# Interface substitutions in a minibinder against a GIY-YIG nuclease family protein

An exposed strand poses a mixed chemical problem for a helical binder, because polar backbone groups lie beside greasy side chains and nearby charges are already well solvated by water. Such a site was addressed here on a GIY-YIG nuclease family protein from Rhodospirillales, using a 66-residue, three-helix minibinder. All structures and outcomes were computed predictions and may not reflect real binding.

Target sequence: MTVIYVAKSASLQTWASDVGLTKHIYKVGVSDEAAAAAVVTLNAARHAGRTDWTLVKAQDVADLDEEDALSRLGRKETRVDPLYYPQLKGAGGIFKLKPANAENHFIIESALAGRQRKAKRLTPAEIGLYLIRNALAGDER

Starting binder: SMSLKEVIKEGLIVVQQLPAKAARGFLDYIEYRFEELEARGEADEELRDLVENLRFNVEEVEKAAQ

Predicted starting complex, target first:
């Protein structure tokens, strides 16, 4: 079983805001462990120097290459390069989310379903789903 | 002095390490407290999001234990 998951670290988000990135940063990863175990692994390894990783969203997938998924997401959101930020301790899979992109995604989805989106703000679950959907988005076939 | 929001935020960090029954018990407690606040009109959208995220996390812990 393979899972794609989204995690966040509140302390890393604070750091990102403080250095002029954005507080809207998320870890996206692919694991052969269950999502809960993958997040335990992040914390045990002090991924990006942090131990406060929490699981935002996860989805079971088949036959998914992590770099392919991260590259697909990179078409829509910026992958943070750990070479430019030593504080990330070489950690991969860190993305800067533009909240407007996620909001527009759900506005369009609702419109296509004949509904008006009435949510006043983006939820963590919606952010996770948006990121996963874009990491899994194939070519238009 | 911790608010329910703060309790949930701390719980989200550790819940992945708990045995499934303990994780479920913690969620049951949080949902009970949340329902009390909802009944008094004191629950906001952030609190609802936190409870929903905790529920998702507990379900993932239970899934991993199967």
């Amino acid at each position: 079983m393979t899972v794609i998951y989204v995690a966040k670290s509140a302390s890393l988000q604070t750091w990102a805001s403080d250095v002029g990135l954005t507080k809207h940063i998320y870890k996206v990863g692919v694991s052969d462990e269950a999502a809960a175990a993958a997040v335990v692994t992040l914390n045990a390894a002090r991924h990006a120097g942090r131990t406060d990783w929490t699981l935002v969203k996860a989805q079971d997938v088949a036959d998914l290459d992590e770099e392919d998924a991260l590259s697909r997401l990179g078409r829509k959101e910026t992958r943070v390069d750990p070479l430019y930020y030593p504080q990330l301790k070489g950690a991969g899979g860190i993305f800067k989310l533009k909240p407007a992109n996620a909001e527009n995604h759900f506005i369009i989805e609702s419109a296509l379903a004949g509904r008006q989106r009435k949510a006043k703000r983006l939820t963590p679950a919606e952010i996770g789903l948006y990121l996963i959907r874009n990491a899994l988005a194939g070519d238009e076939r | 002095s911790m608010s329910l929001k703060e309790v949930i935020k701390e719980g989200l960090i550790v819940v992945q390490q708990l045995p499934a029954k303990a994780a479920r018990g913690f969620l049951d407690y949080i949902e009970y407290r949340f329902e009390e606040l909802e009944a008094r009109g004191e629950a906001d959208e952030e609190l609802r999001d936190l409870v929903e995220n905790l529920r998702f996390n507990v379900e993932e812990v239970e899934k991993a234990a199967q």

In the starting model, binder helix 3 lay along the target strand from L55 to A58 and reached target D60, R121 and P124. Helix 1 met target A36, D52 and T54. Each step introduced substitutions into the baseline, meaning the best design up to that point.

## 1. Q16Y+D49L

The predicted interface for Q16Y+D49L was far worse than that of the baseline, and no reliable pose emerged. Binder Q16, in helix 1, had rested against target A36. D49, in helix 3, had formed a salt bridge with target R121 and packed against P124. Leucine could not supply that charge and tyrosine added bulk, so either might have been responsible.

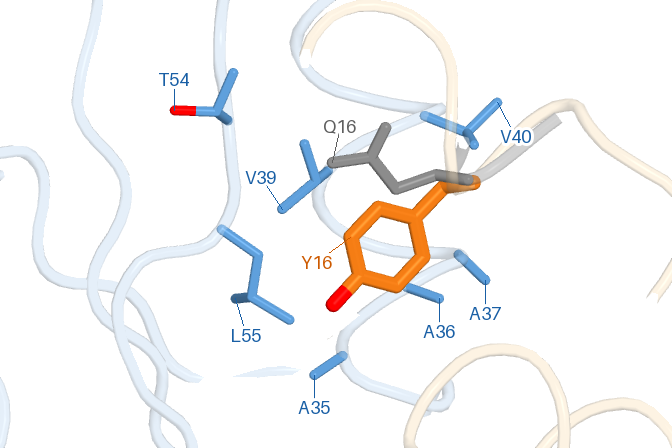
Q16Y overlaid on the baseline pose near target A36, V39 and T54, with the old side chain gray, the new one orange and target residues blue. Throughout, dashed lines are the polar contacts of just the one model drawn; a bond that most other predictions lack is treated as absent in the text.

## 2. Q16V+F56R

The Q16V+F56R form was predicted to grip the target far less tightly and could not be placed with confidence. Binder F56, in helix 3, had lain across target L55, V56, K57 and A58. Arginine probably substituted poorly for a flat, nonpolar ring, although valine also shortened the reach of position 16 toward target A36.

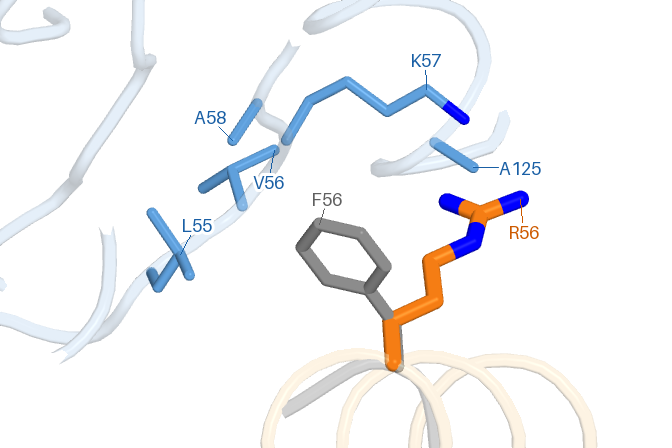
F56R overlaid on the baseline pose beside target L55, V56, K57 and A58.

## 3. E46D+N57I

Carrying E46D+N57I, the binder was expected to bind far more readily, and this design became the baseline. Both positions lay in helix 3. E46 had made no steady target contact, whereas D46 formed a salt bridge with target R121. I57 exchanged the asparagine's hydrogen bond to the target L55 backbone for packing against that leucine, plausibly a favorable burial of nonpolar surface.

Helix 1 contacts shifted too. Binder Q16 left target A36 and hydrogen-bonded to the W53 backbone, while both Q16 and I13 gained packing on target T54. The improvement could not be assigned to either substitution alone.

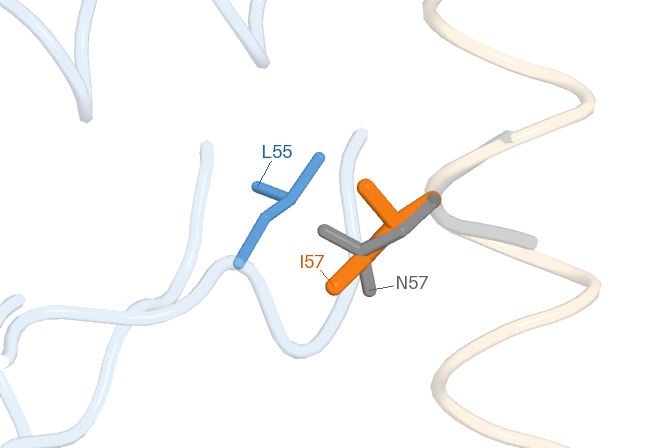
N57I beside target L55.

## 4. E38V+R48Y

Once E38V+R48Y was made, the modelled grip was tighter than the baseline's, and both substitutions were carried forward. Neither position 38 in helix 2 nor position 48 in helix 3 touched the target steadily, before or after. The contacts therefore did not explain the gain.

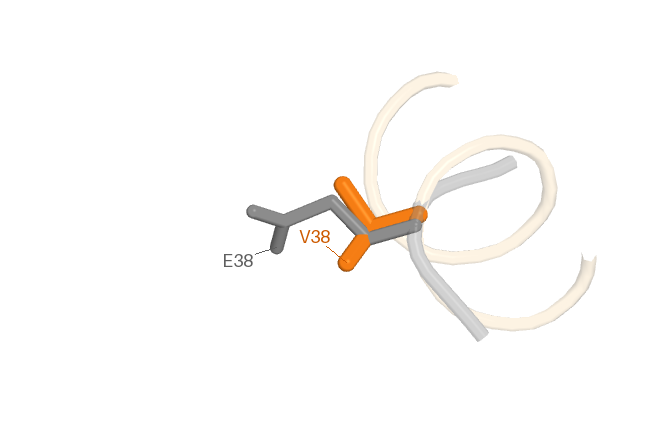
E38V, with no target residue close enough to be drawn.

## 5. L12I+D49K

For L12I+D49K, the computed interface fell far below the baseline, with no dependable pose. Binder L12, in helix 1, had packed on target T54, and isoleucine moved the side-chain branch closer to the backbone. Lysine at 49 replaced the salt bridge to target R121 with a like charge, making repulsion a plausible contributor.

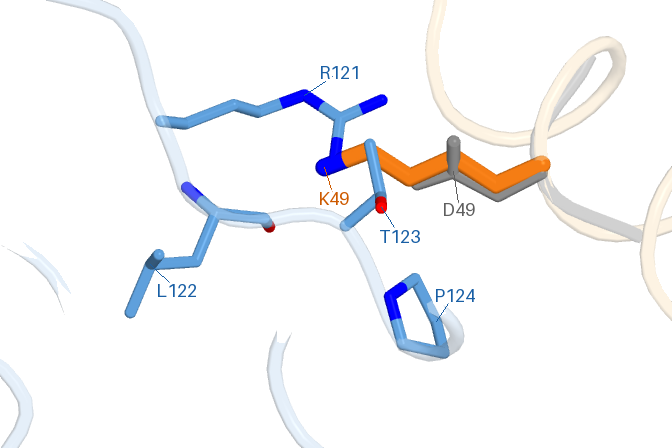
D49K overlaid on the baseline pose near target R121, T123 and P124.

## 6. Q17W+A64L

The Q17W+A64L form was predicted to hold the target far more weakly, and its placement was uncertain. Binder Q17, in helix 1, had packed against target V40, while A64, near the end of helix 3, only grazed target A34. Both replacements were larger and may have crowded these edges of the interface.

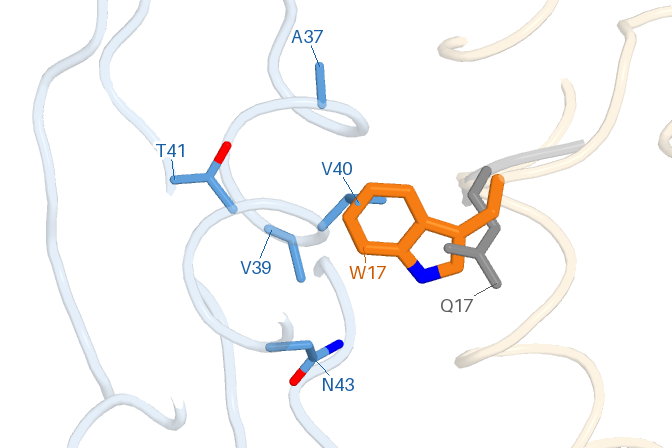
Q17W overlaid on the baseline pose near target V39, V40 and N43.

## 7. L12F+E60R

With L12F+E60R, the binder was expected to bind far less readily, and the model settled on no convincing complex. Binder L12 had met target T54, and E60, in helix 3, had packed on target L55. Like isoleucine earlier, phenylalanine preserved hydrophobicity at 12 but altered shape. Arginine both lengthened position 60 and reversed its charge, and the two substitutions' effects were not separable.

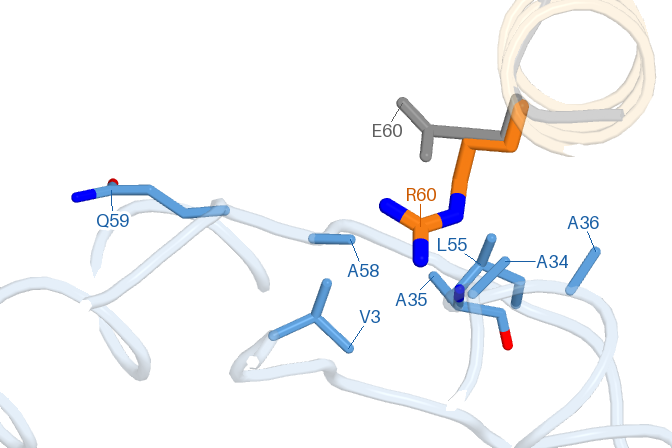
E60R overlaid on the baseline pose near target A35, L55 and A58.

## 8. G25E+I57Q

After G25E+I57Q, the predicted grip was far looser than the baseline's, with no trustworthy pose. Binder G25, in helix 2, had no steady target contact, whereas I57 had packed on target L55. Glutamine returned a polar amide to that nonpolar contact and may have weakened it, although glutamate at 25 could also have disturbed the binder's own fold.

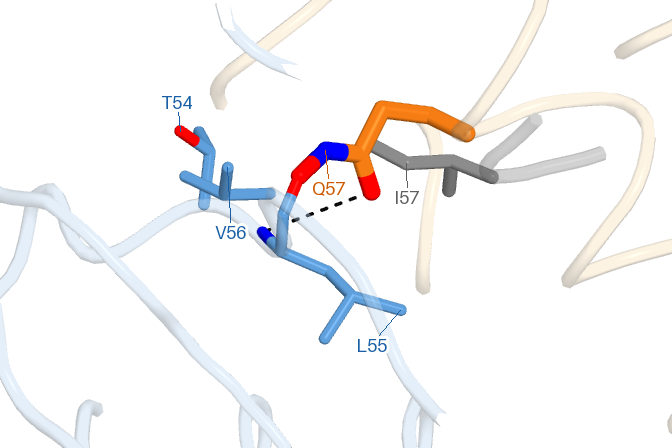
I57Q near target T54, L55 and V56.

## 9. D49G+E60S

The modelled interface for D49G+E60S was far poorer than the baseline's and lacked a well-defined pose. Glycine removed the side chain that had engaged target R121 and P124, and it generally destabilizes helices. Serine was probably too short to reproduce the packing of binder E60 on target L55.

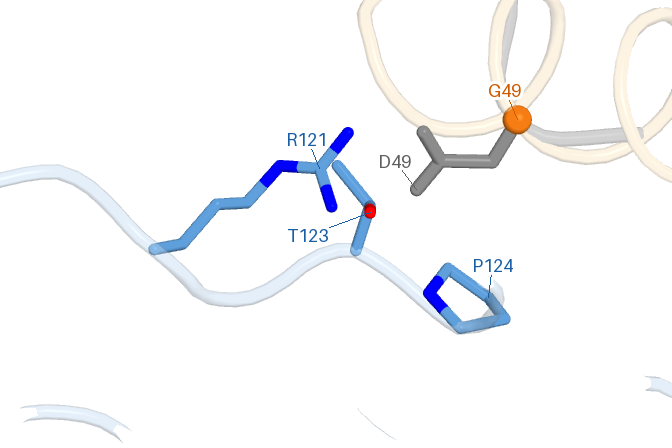
D49G overlaid on the baseline pose near target R121, T123 and P124.

## 10. E45R+F56V

The E45R+F56V form had a far weaker predicted hold and no reliable placement. Binder E45, in helix 3, had engaged target R121 through a salt bridge and a backbone hydrogen bond. Arginine could keep the backbone groups but not the complementary charge. Valine at 56 remained nonpolar, yet probably covered less of the target strand than the ring had.

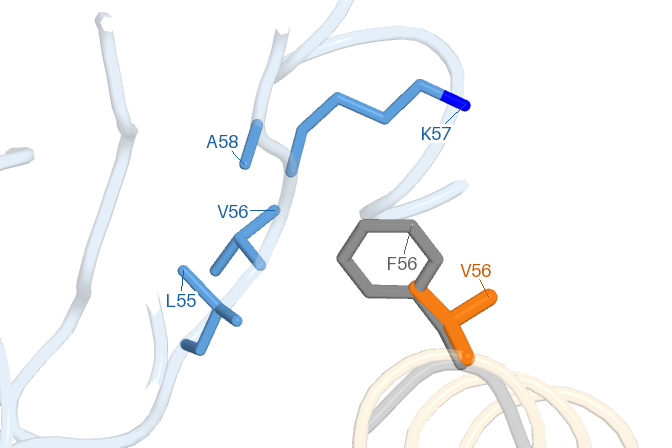
F56V overlaid on the baseline pose beside target L55, V56, K57 and A58.

## 11. D49F+F56M

Bearing D49F+F56M, the binder was expected to associate far less readily, and its position was unresolved. Phenylalanine at 49 offered no charge to target R121. Methionine was a fairly conservative replacement for F56 along target L55 to A58, but the accompanying loss of D49 left open whether a flexible, nonpolar chain could serve there.

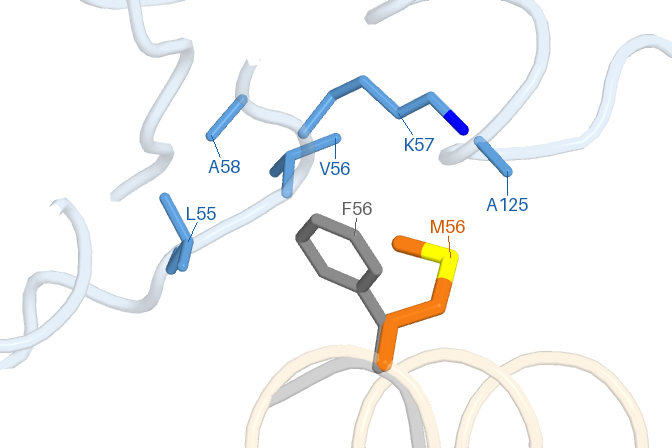
F56M overlaid on the baseline pose beside target L55, V56, K57 and A58.

## 12. E45I+F56N

Once E45I+F56N was introduced, the computed grip was far looser than the baseline's, again without a credible pose. Isoleucine removed an acidic partner of target R121, and asparagine put a small polar group where the ring had covered the strand. Both E45 replacements had lost the negative charge, but both had also coincided with loss of F56.

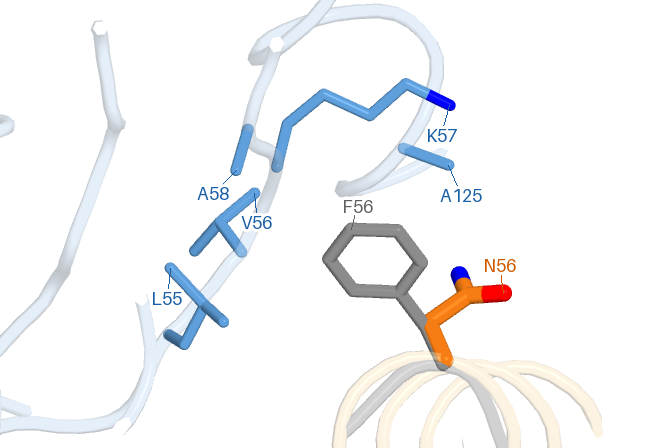
F56N overlaid on the baseline pose beside target L55, V56, K57 and A58.

## 13. Q17G+D46E

The predicted interface for Q17G+D46E was better than that of the baseline, which this design replaced. Binder Q17 had packed on target V40, whereas glycine only brushed it. D46 by then made just marginal contact with target R121, as did the restored glutamate, suggesting that the salt bridge from step 3 was dispensable. No new contact explained the gain, although less bulk at 17 may have eased the seating of helix 1.

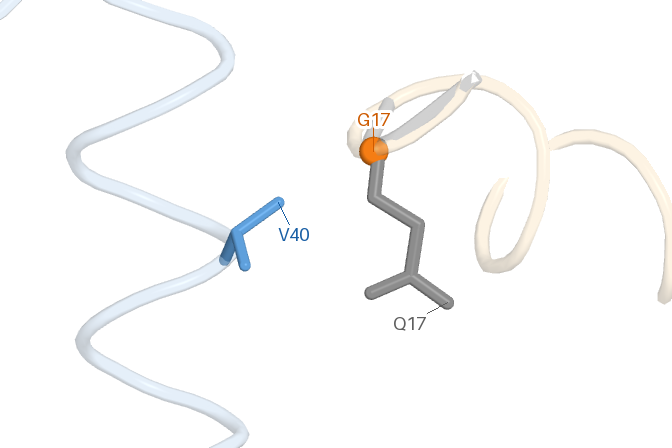
Q17G beside target V40.

## 14. D49T+A64H

The D49T+A64H form was predicted to grip far less tightly and yielded no dependable complex. Threonine kept position 49 polar but could not form the salt bridge with target R121. Histidine, like leucine earlier, enlarged a residue that had only skimmed target A34, so crowding remained an alternative explanation.

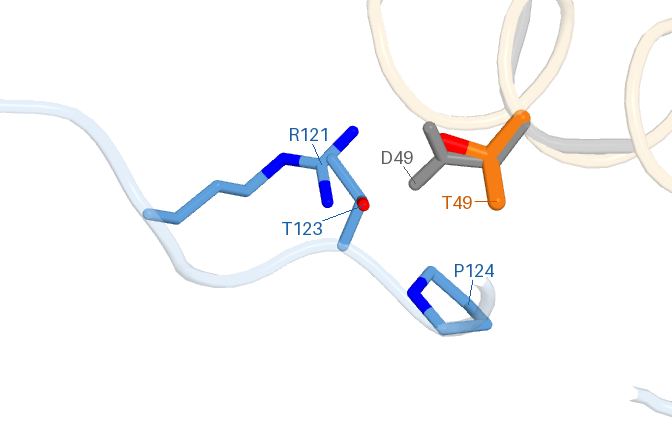
D49T overlaid on the baseline pose near target R121, T123 and P124.

## 15. I13V+D49S

With I13V+D49S, the binder was expected to bind far less readily, although its contacts could still be read. Binder I13, in helix 1, had packed on target D52, and valine kept that contact while adding T54. S49 lost the salt bridge to target R121 and only grazed T123 and P124. This pointed to position 49 as the likelier cause, without isolating it.

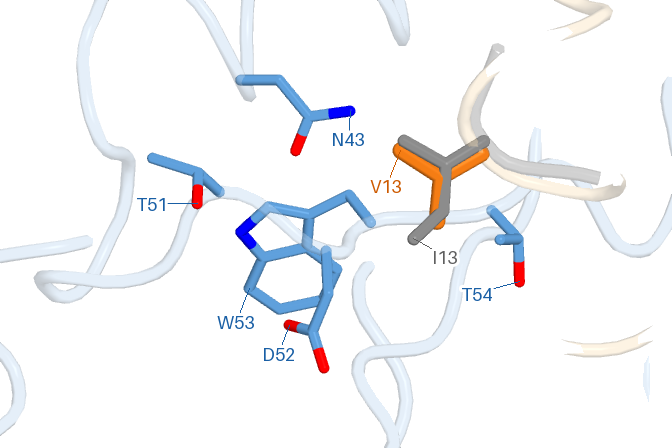
I13V near target D52, W53 and T54.

## 16. Q16H+G17V

After Q16H+G17V, the modelled grip was far looser than the baseline's, and no pose was convincing. Binder Q16 had by then packed on target V39 and T54 and hydrogen-bonded to the backbone of W53 and L55. A rigid histidine ring probably could not match the amide's geometry. Valine also restored bulk beside target V40, which glycine had only brushed.

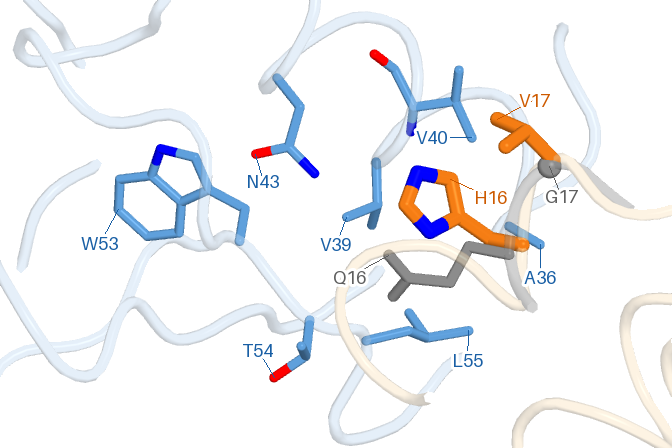
Q16H+G17V overlaid on the baseline pose near target V39, V40, W53, T54 and L55.

## Final design and preferences of the site

The best design was that of step 13, which differed from the start by Q17G+E38V+R48Y+N57I. Its interface was predicted with confidence and was computed to be far better than the original.

Final binder: SMSLKEVIKEGLIVVQGLPAKAARGFLDYIEYRFEELVARGEADEELYDLVENLRFIVEEVEKAAQ

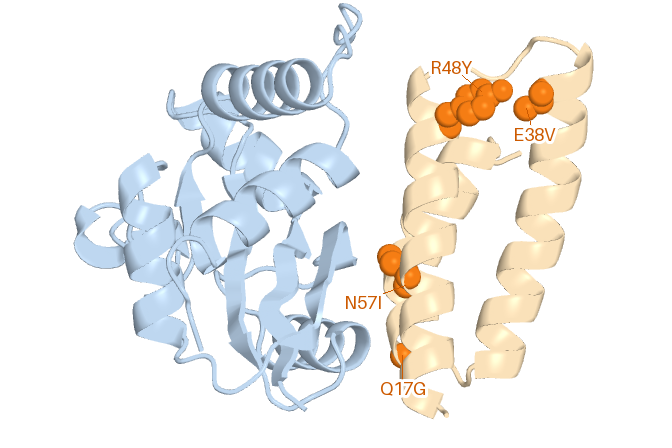
The final complex, with the target pale blue, the binder pale orange and side chains that differ from the start as orange spheres.

Because substitutions came in pairs, preferences at single positions remained inferences. Along the target strand, the predictions favored a broad aromatic ring at binder position 56, nonpolar isoleucine at 57 and glutamate at 60, all packing on target L55. The strand's backbone was met by the amides of binder Q16 and N53. Binder L12 and I13 supplied aliphatic packing on target T54 and D52, respectively.

At the flanks, the predictions favored acidic side chains at binder 45 and 49, facing target R121. Binder K63 paired with target D60, although neither it nor N53 was varied. Small residues appeared to suit binder positions 17 and 64.

The changes the predictions most consistently disfavored were loss of the D49 charge and replacement of F56 or Q16. Designs that removed the acid at 45, reshaped L12 or E60, made 57 polar again, or put bulky residues at 17 or 64 also fared far worse.